# Tuning an antibody against a helix-turn-helix regulator

The target is a helix-turn-helix transcriptional regulator from Oceanospirillales, possibly just one domain of it.

Target sequence: MQFSVFIQKHGDDEVAAMLGVKKRTVSSWRRMERAPTPEQAYNIIEKTQQVVDWQGIYQPYVTYRKRQKSKKQSMLTQHNTQQTTNKH

The binder is an antibody Fv, numbered sequentially along each chain.

Starting design: VH: QVHLVQSGAEVKKPGASVKVSCKASGYTFTSSTFHWVRQAPGQRLEWMGWIYTYIGYTRYSQKFQDRVTITRDTSASTAYMELSSLRSEDTAVYYCALLYFRGGTFIADIWGQGTMVTVSS VL: DIVMTQSPDSLAVSLGERATINCKSSQNLLYPYSKRSALAWYQQKPGQPPKLLFYWASTRASGVPDRFSGSGSGTDFTLTISSLQAEDVAVYYCHQYYSGVRTFGGGTKVEIK

Co-folded model of the target and the binder:
Amino acid sequence: MQFSVFIQKHGDDEVAAMLGVKKRTVSSWRRMERAPTPEQAYNIIEKTQQVVDWQGIYQPYVTYRKRQKSKKQSMLTQHNTQQTTNKH
Amino acid sequence: QVHLVQSGAEVKKPGASVKVSCKASGYTFTSSTFHWVRQAPGQRLEWMGWIYTYIGYTRYSQKFQDRVTITRDTSASTAYMELSSLRSEDTAVYYCALLYFRGGTFIADIWGQGTMVTVSS
Amino acid sequence: DIVMTQSPDSLAVSLGERATINCKSSQNLLYPYSKRSALAWYQQKPGQPPKLLFYWASTRASGVPDRFSGSGSGTDFTLTISSLQAEDVAVYYCHQYYSGVRTFGGGTKVEIK
């Protein structure tokens, strides 16, 4: 199960209490601003009894970061093309 | 207190399907898994699968995954296990067990009374 | 799937004597940061559902007598009954919950000699 979905269901406060972490840490995970450390991931997997697994923690984060990188590159390519056209 | 009550005994013919229910009372639905475990007469316990009740997410034993379907009805606080293409070796007592999370606490093991399913021609 | 192997399959012990049951897993059950092994022991008497004795290998469940102890870590685990009582006649199972696909050992039948 995706960790962000698990957090959305239970709420940041409940998940923070479950995992023994600050609410802000949980919200940063939900928003994919940060990924859990390996130690935090083991805690998540243990405390959720495998409802959330390694793939559910990291795969959505990896996908999110690839999309943000692609958006940045697309914007840079469009900007460069516009500048070249304007010189001519 | 949380209690699990299972549906009554069933007699089925080979090739049929059976659906066993497990109703929880006094249970908080928000962070729980229902587990299904069977035991043929004189045999070992066999874990079949579990369901996470919030979204119906399931995990199954490799042995049963082609024939078992675990579902739930959140409004009735009930989990179900359906086993298809029954054979005589599926004659067993079928148990449900409940684990749930609440406030960071791992809740203790709670078992239903068991449901005898007999598969005979 | 993680294979759980129990030994012996059956055990006959005189009243008041020690019973020792071993369980070995095909994979390491240790969560390295919490330092807890995801191993439980169950007791099952005829016609009854299983009863939890220990979880995290050595943590005693409520109402379990002091004569029972659980030990071990990683792949090798032991359930010990220090002084066997008549009510301890049962089949004992180890159970791993490290994986999302859970498994039981084959069981150890404990009888009075």

The site spans two patches. Heavy-chain CDR-H2 meets target Met1, Phe6, Lys9, His10 and Val51, while light-chain CDR-L1 lies along the target helix bearing Glu39, Tyr42 and Glu46, next to the loop carrying Gln49 and Gln50.

Every structure and binding effect here is computed, not measured. Each mutant is built on, and compared with, the best design so far, called the working design.

## Mutant 1

What do heavy-chain Tyr52Phe, Leu99Ser and Phe106Tyr do?

Prediction: The modelled interface deteriorates sharply, and no reliable pose emerges. In CDR-H2, Tyr52 packs against target Met1, Phe6 and Val51 and hydrogen-bonds to His10. Phenylalanine lacks the hydroxyl, which may matter, but the two CDR-H3 mutations beside target Gln49 could also be responsible.

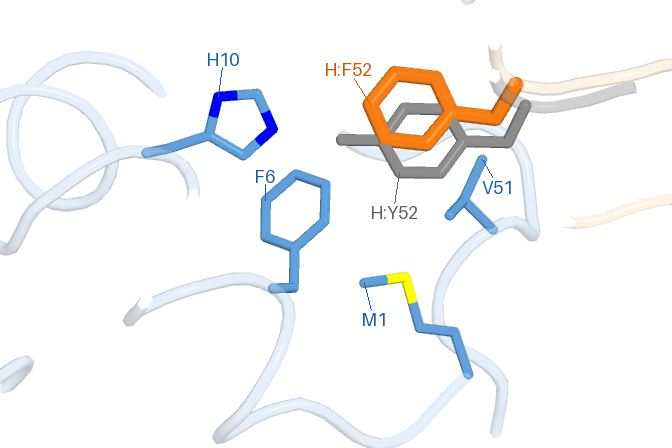
Heavy-chain Tyr52Phe overlaid on the earlier pose near target Phe6, His10 and Val51, with the old side chain gray, the new one orange and target residues blue. Only one of the repeated predictions is pictured each time, with dashes for its possible hydrogen bonds; a bond that most other predictions lack is treated as absent in the text.

## Mutant 2

How does the design respond to heavy-chain Tyr52Trp and Gly104Tyr with light-chain Tyr33Lys?

Prediction: It is predicted to bind far more weakly, with no dependable pose. Tryptophan may crowd position 52, as may tyrosine where CDR-H3 Gly104 grazes target Met18. Lysine removes the CDR-L1 ring resting on target Glu39 and Tyr42.

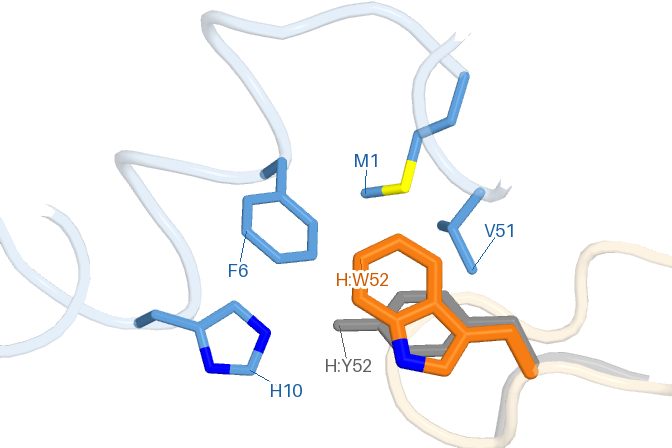
Heavy-chain Tyr52Trp overlaid on the earlier pose, with target Met1, Phe6, His10 and Val51.

## Mutant 3

What follows from heavy-chain Phe101Tyr and light-chain Pro32Leu?

Prediction: The pair is expected to hurt badly and leaves the pose uncertain. Phe101, in CDR-H3, has no stable target contact, whereas Pro32 sits against target Tyr42. Proline's rigidity may help shape CDR-L1, though neither mutation is tested alone.

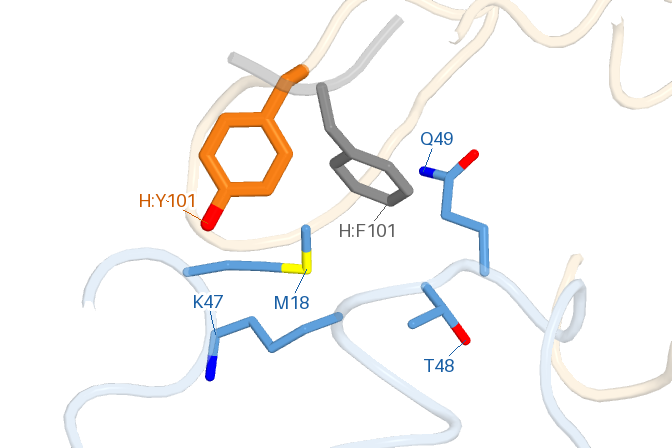
Heavy-chain Phe101Tyr superposed on the earlier pose near target Met18, Lys47 and Gln49.

## Mutant 4

How do heavy-chain Tyr54Lys and light-chain Tyr31Pro and Tyr33Gly fare?

Prediction: They are predicted to diminish binding, and the antibody cannot be placed reliably. Three rings disappear: Tyr54 against target Lys9, Tyr31 against Tyr42 and Glu46, and Tyr33 against Glu39 and Tyr42. Proline also cannot supply Tyr31's side-chain hydrogen bonding. Lost packing is a plausible cause.

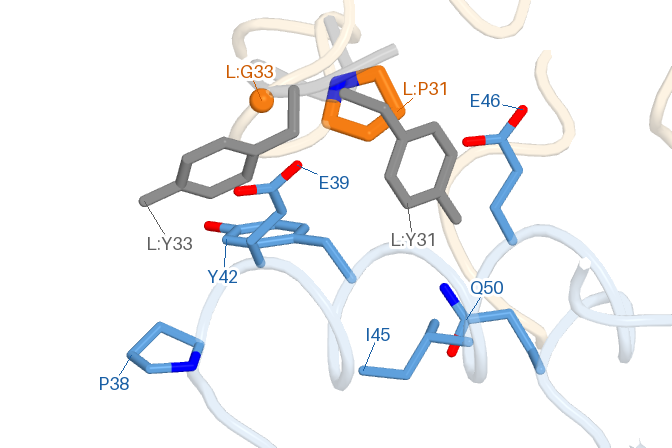
Light-chain Tyr31Pro and Tyr33Gly overlaid on the earlier pose, with target Glu39, Tyr42, Glu46 and Gln50.

## Mutant 5

What comes of heavy-chain Leu99Ile and light-chain Tyr98Phe?

Prediction: The modelled interface improves, and this becomes the working design. Heavy-chain residue 99 loses its faint touch on target Gln49, and the backbone hydrogen bond from CDR-L3 residue 98 to target Gln50 fades to a graze. Elsewhere, heavy-chain Ile55 gains packing on target Phe6, while heavy-chain Phe106 leaves Gln49. The mutated residues' own contacts do not explain the gain, so a small repositioning may.

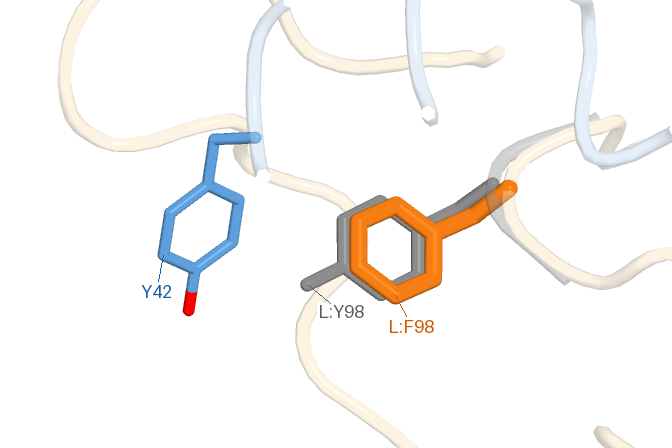
Light-chain Tyr98Phe, shown with target Tyr42.

## Mutant 6

What happens with heavy-chain Tyr52Met and light-chain Arg36Lys and Phe98Met?

Prediction: Much weaker binding is predicted, without a trustworthy pose. Methionine offers neither the ring nor the hydroxyl of Tyr52, which now packs on target Phe6, His10 and Val51. Lysine keeps the charge of CDR-L1 Arg36 but might not reproduce its salt bridge to target Glu46. Phe98 has little contact to lose.

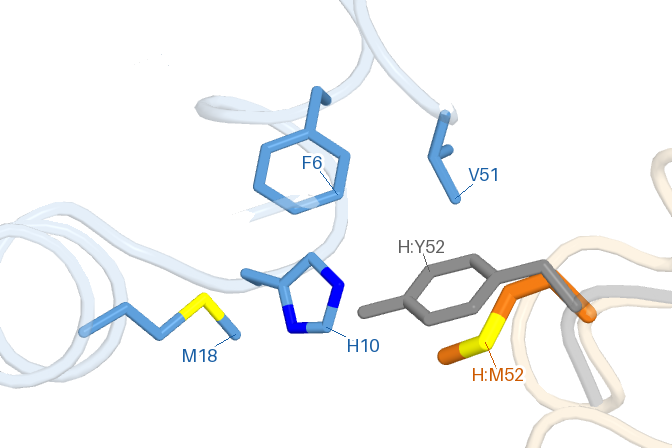
Heavy-chain Tyr52Met superposed on the earlier pose among target Phe6, His10 and Val51.

## Mutant 7

What is the effect of light-chain Ser34Phe and Phe98Ser?

Prediction: The modelled interface deteriorates greatly. In CDR-L1, residue 34 trades its hydrogen bond to target Glu46 for packing on Tyr42, and Ser98 makes no lasting contact. Light-chain Tyr31 loses its packing on target Ile45 and Glu46, and heavy-chain Ile55 loses Phe6. The new ring apparently fails to repay these losses.

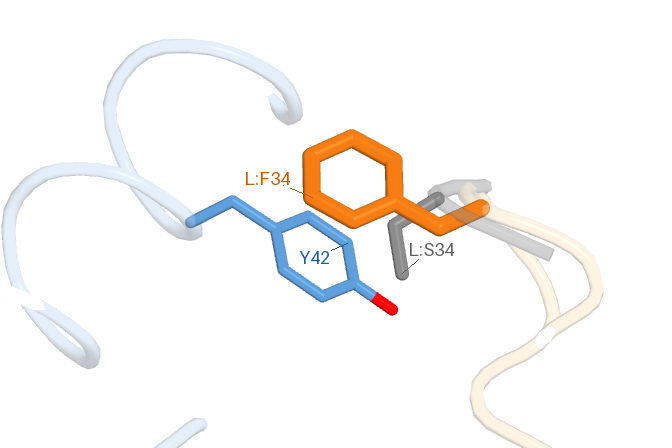
Light-chain Ser34Phe beside target Tyr42, with the old binder overlaid on the new pose.

## Mutant 8

Where do heavy-chain Tyr52Lys and Arg59His lead?

Prediction: They are expected to hurt severely, and no clear pose is found. Lysine would bring a charge between hydrophobic target Phe6 and Val51, probably a poor match. Arg59, also in CDR-H2, only brushes target Gln50 and Asp53.

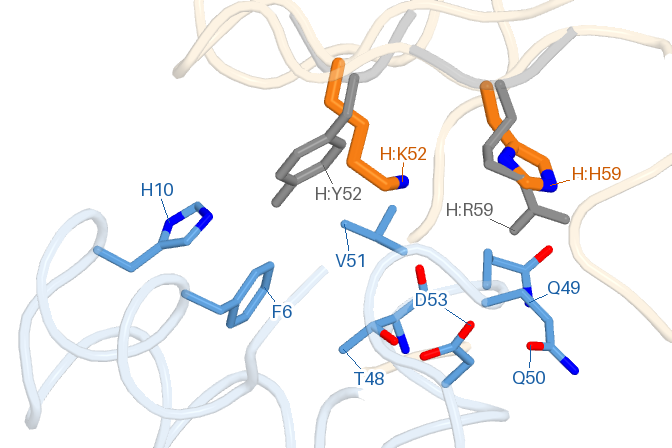
Heavy-chain Tyr52Lys and Arg59His overlaid on the earlier pose, with target Phe6, His10, Val51 and Asp53.

## Mutant 9

What results from heavy-chain Tyr54Lys with light-chain Tyr31Ala and Gly100Ser?

Prediction: This mutant is predicted to bind more weakly. Lys54 keeps the tyrosine's packing on target His10 and adds a salt bridge to Glu14, and heavy-chain Tyr57 gains target Val51. However, Ala31 merely grazes target Glu46, where tyrosine covered Tyr42, Ile45 and Glu46, and the light-chain Arg36 salt bridge breaks. CDR-L3 residue 100 still just brushes target Gln50. The CDR-L1 losses seem to outweigh the gains.

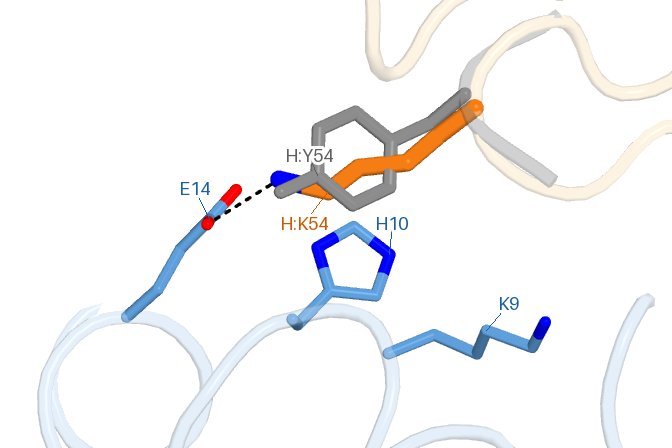
Heavy-chain Tyr54Lys with target Lys9, His10 and Glu14.

## Mutant 10

How do heavy-chain Tyr54Leu and light-chain Tyr97Phe and Ser99Ile play out?

Prediction: They are predicted to diminish binding greatly, and the pose changes. Heavy-chain residue 54 leaves target His10 for Tyr58 and Val62. In CDR-L3, where both positions had little or no contact, Phe97 makes a backbone hydrogen bond to target Gln50 and Ile99 packs on Tyr42, Ile45 and Glu46. These contacts belong to a different arrangement, so they do not simply add to the old ones.

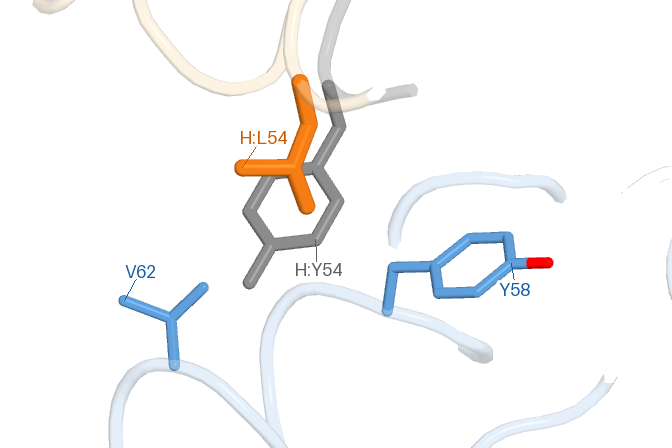
Heavy-chain Tyr54Leu near target Tyr58 and Val62, with the old binder overlaid on the new pose.

## Mutant 11

What about heavy-chain Tyr52Asn and Gly103Arg with light-chain Tyr31Val?

Prediction: The modelled interface deteriorates steeply, with no settled pose. Asparagine and valine are probably too short to replace the tyrosines' packing in either patch. CDR-H3 Gly103 lies near target Met18 and Lys47, where arginine might add crowding or repulsion.

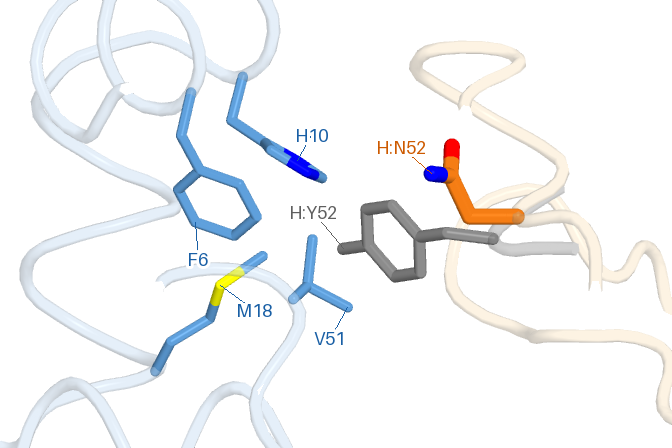
Heavy-chain Tyr52Asn superposed on the earlier pose, with target Phe6, His10 and Val51.

## Mutant 12

What do heavy-chain Ser31Asp, Thr53Ser and Phe106Ile bring?

Prediction: Together they are predicted to boost binding, and all three enter the working design. In CDR-H1, Ser31 grazes target His10, Glu14 and Met18, while Asp31 sits near the like-charged Glu14, normally a drawback. Residues 53 and 106 have no stable target contact before or after. Heavy-chain Tyr57 gains target Val51, and light-chain Tyr31 loses Ile45. These contacts leave the improvement largely unexplained.

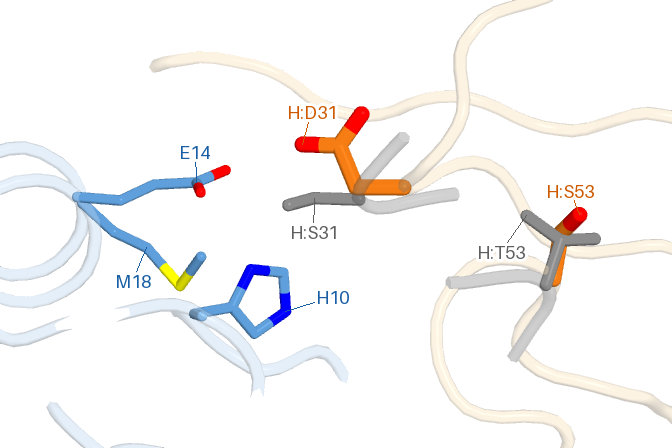
Heavy-chain Ser31Asp and Thr53Ser with target His10, Glu14 and Met18.

## Mutant 13

What happens on combining heavy-chain Tyr52Asn and Tyr54Phe with light-chain Arg102His?

Prediction: The combination is expected to hurt badly and yields no reliable pose. Both CDR-H2 tyrosines against target His10 change, and histidine may be too short to keep the hydrogen bond from CDR-L3 Arg102 to target Gln50. Tyr52Asn recurs from mutant 11, making it a suspect without isolating it.

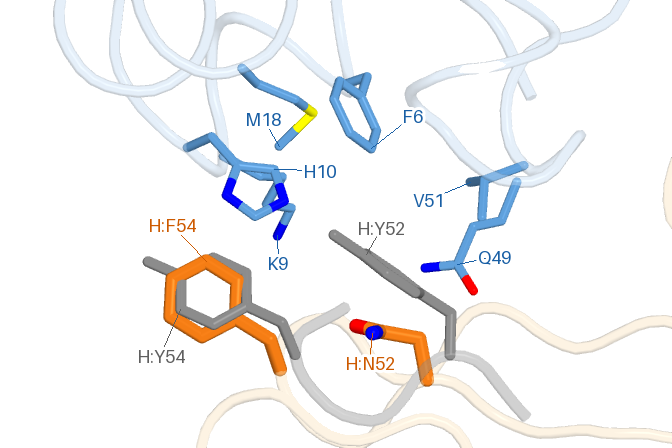
Heavy-chain Tyr52Asn and Tyr54Phe overlaid on the earlier pose, with target Phe6, Lys9, His10 and Val51.

## Mutant 14

How does the design take heavy-chain Asp31Thr and Trp50Tyr with light-chain Ser99Gln?

Prediction: It is predicted to bind much more weakly, in a different pose. Heavy-chain residue 31 moves from target Glu14 to Val62. CDR-H2 residue 50 gives up packing on target Gln49 and Val51 for a hydrogen bond to target Trp54, and light-chain Gln99 makes only glancing contacts. Tryptophan's broad ring may help hold the original pose.

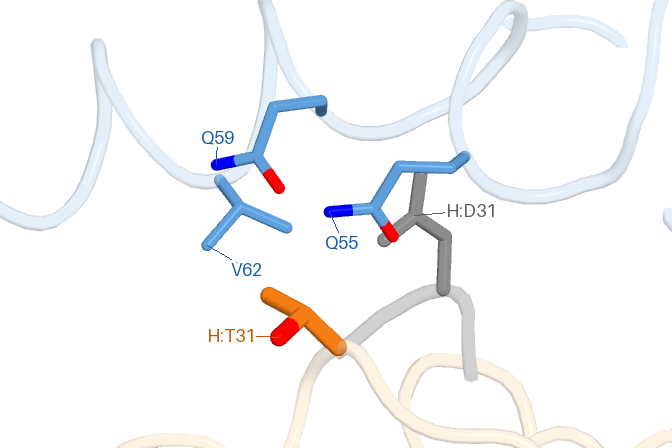
Heavy-chain Asp31Thr near target Gln55, Gln59 and Val62, with the old binder overlaid on the new pose.

## Mutant 15

What follows from heavy-chain Ile55Tyr and Tyr57Phe with light-chain Gly100Leu?

Prediction: A large loss of binding is predicted, with the pose unresolved. In CDR-H2, Ile55 fits against target Met1, Phe6 and Lys9, and Tyr57 against Met1 and Val51. Extra bulk at 55, or at the light-chain glycine beside target Gln50, may not fit.

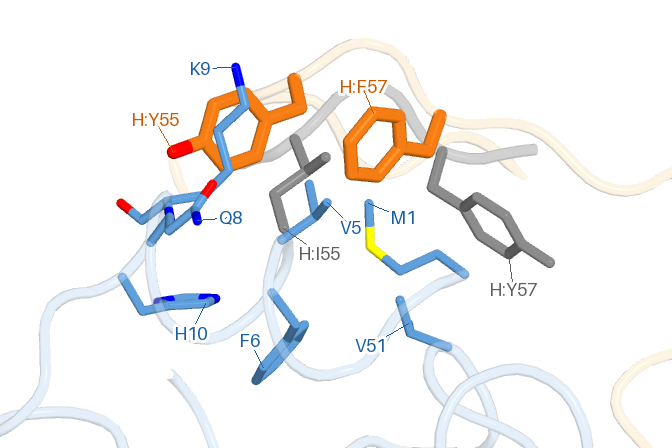
Heavy-chain Ile55Tyr and Tyr57Phe superposed on the earlier pose, with target Met1, Phe6, Lys9 and Val51.

## Mutant 16

What is the effect of heavy-chain Tyr54Gln and light-chain Tyr33Asp?

Prediction: The modelled interface deteriorates markedly. Residue 54 shifts from target His10 to Lys9. Asp33 loses the packing on target Tyr42 and only skims Asn43 and the like-charged Glu39. Heavy-chain Tyr52, Ile55 and Tyr57 lose packing on target His10, Phe6 and Val51, respectively. Gains elsewhere, including a salt bridge from heavy-chain Arg59 to target Asp53, apparently cannot compensate.

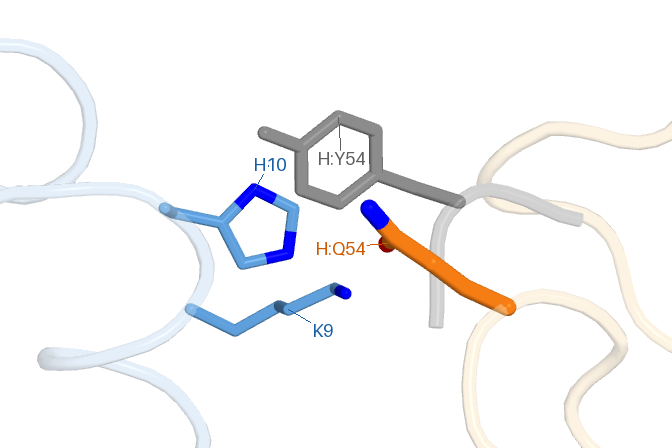
Heavy-chain Tyr54Gln with target Lys9 and His10.

## Mutant 17

How do heavy-chain Tyr57Trp and light-chain Tyr33Trp and Gly100Ile fare?

Prediction: They are predicted to diminish binding sharply, and no convincing pose emerges. All three add bulk: residue 57 by target Met1 and Val51, residue 33 by Glu39 and Tyr42, and residue 100 by Gln50. Crowding is plausible but cannot be pinned on one position.

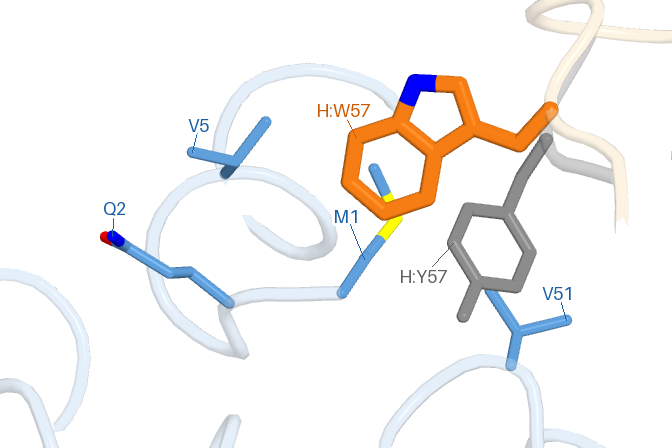
Heavy-chain Tyr57Trp overlaid on the earlier pose near target Met1 and Val51.

## What this target wants

The best design is mutant 12, carrying heavy-chain Ser31Asp, Thr53Ser, Leu99Ile and Phe106Ile and light-chain Tyr98Phe. It is predicted to bind much more tightly than the start, with a moderately confident interface.

Final design: VH: QVHLVQSGAEVKKPGASVKVSCKASGYTFTDSTFHWVRQAPGQRLEWMGWIYSYIGYTRYSQKFQDRVTITRDTSASTAYMELSSLRSEDTAVYYCALIYFRGGTIIADIWGQGTMVTVSS VL: DIVMTQSPDSLAVSLGERATINCKSSQNLLYPYSKRSALAWYQQKPGQPPKLLFYWASTRASGVPDRFSGSGSGTDFTLTISSLQAEDVAVYYCHQYFSGVRTFGGGTKVEIK

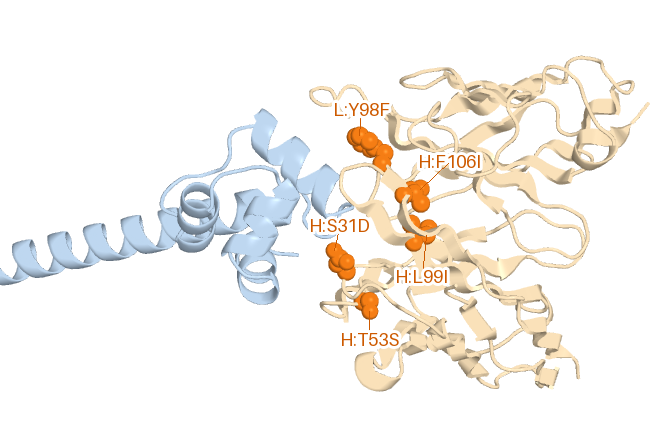
The final complex, with the target pale blue, the binder pale orange and side chains that differ from the start as orange spheres.

On the heavy chain, the predictions favor aromatic and hydrophobic packing around target Met1, Phe6, His10 and Val51, supplied by Trp50, Tyr52, Tyr54, Ile55 and Tyr57. Tyr52 combines a ring with a hydrogen bond to His10, and every mutant replacing it fares far worse, though always alongside other mutations.

On the light chain, they favor Tyr31, Pro32 and Tyr33 around target Tyr42, with polar partners nearby: small Ser34 and positive Arg36 for target Glu46, and Arg102 for Gln50.

The predicted gains come from mostly conservative mutations at positions with little side-chain contact, and no single mutation can take the credit. The predictions argue against replacing the contact tyrosines, adding bulk at glycines beside the target, or trading established packing for a new salt bridge.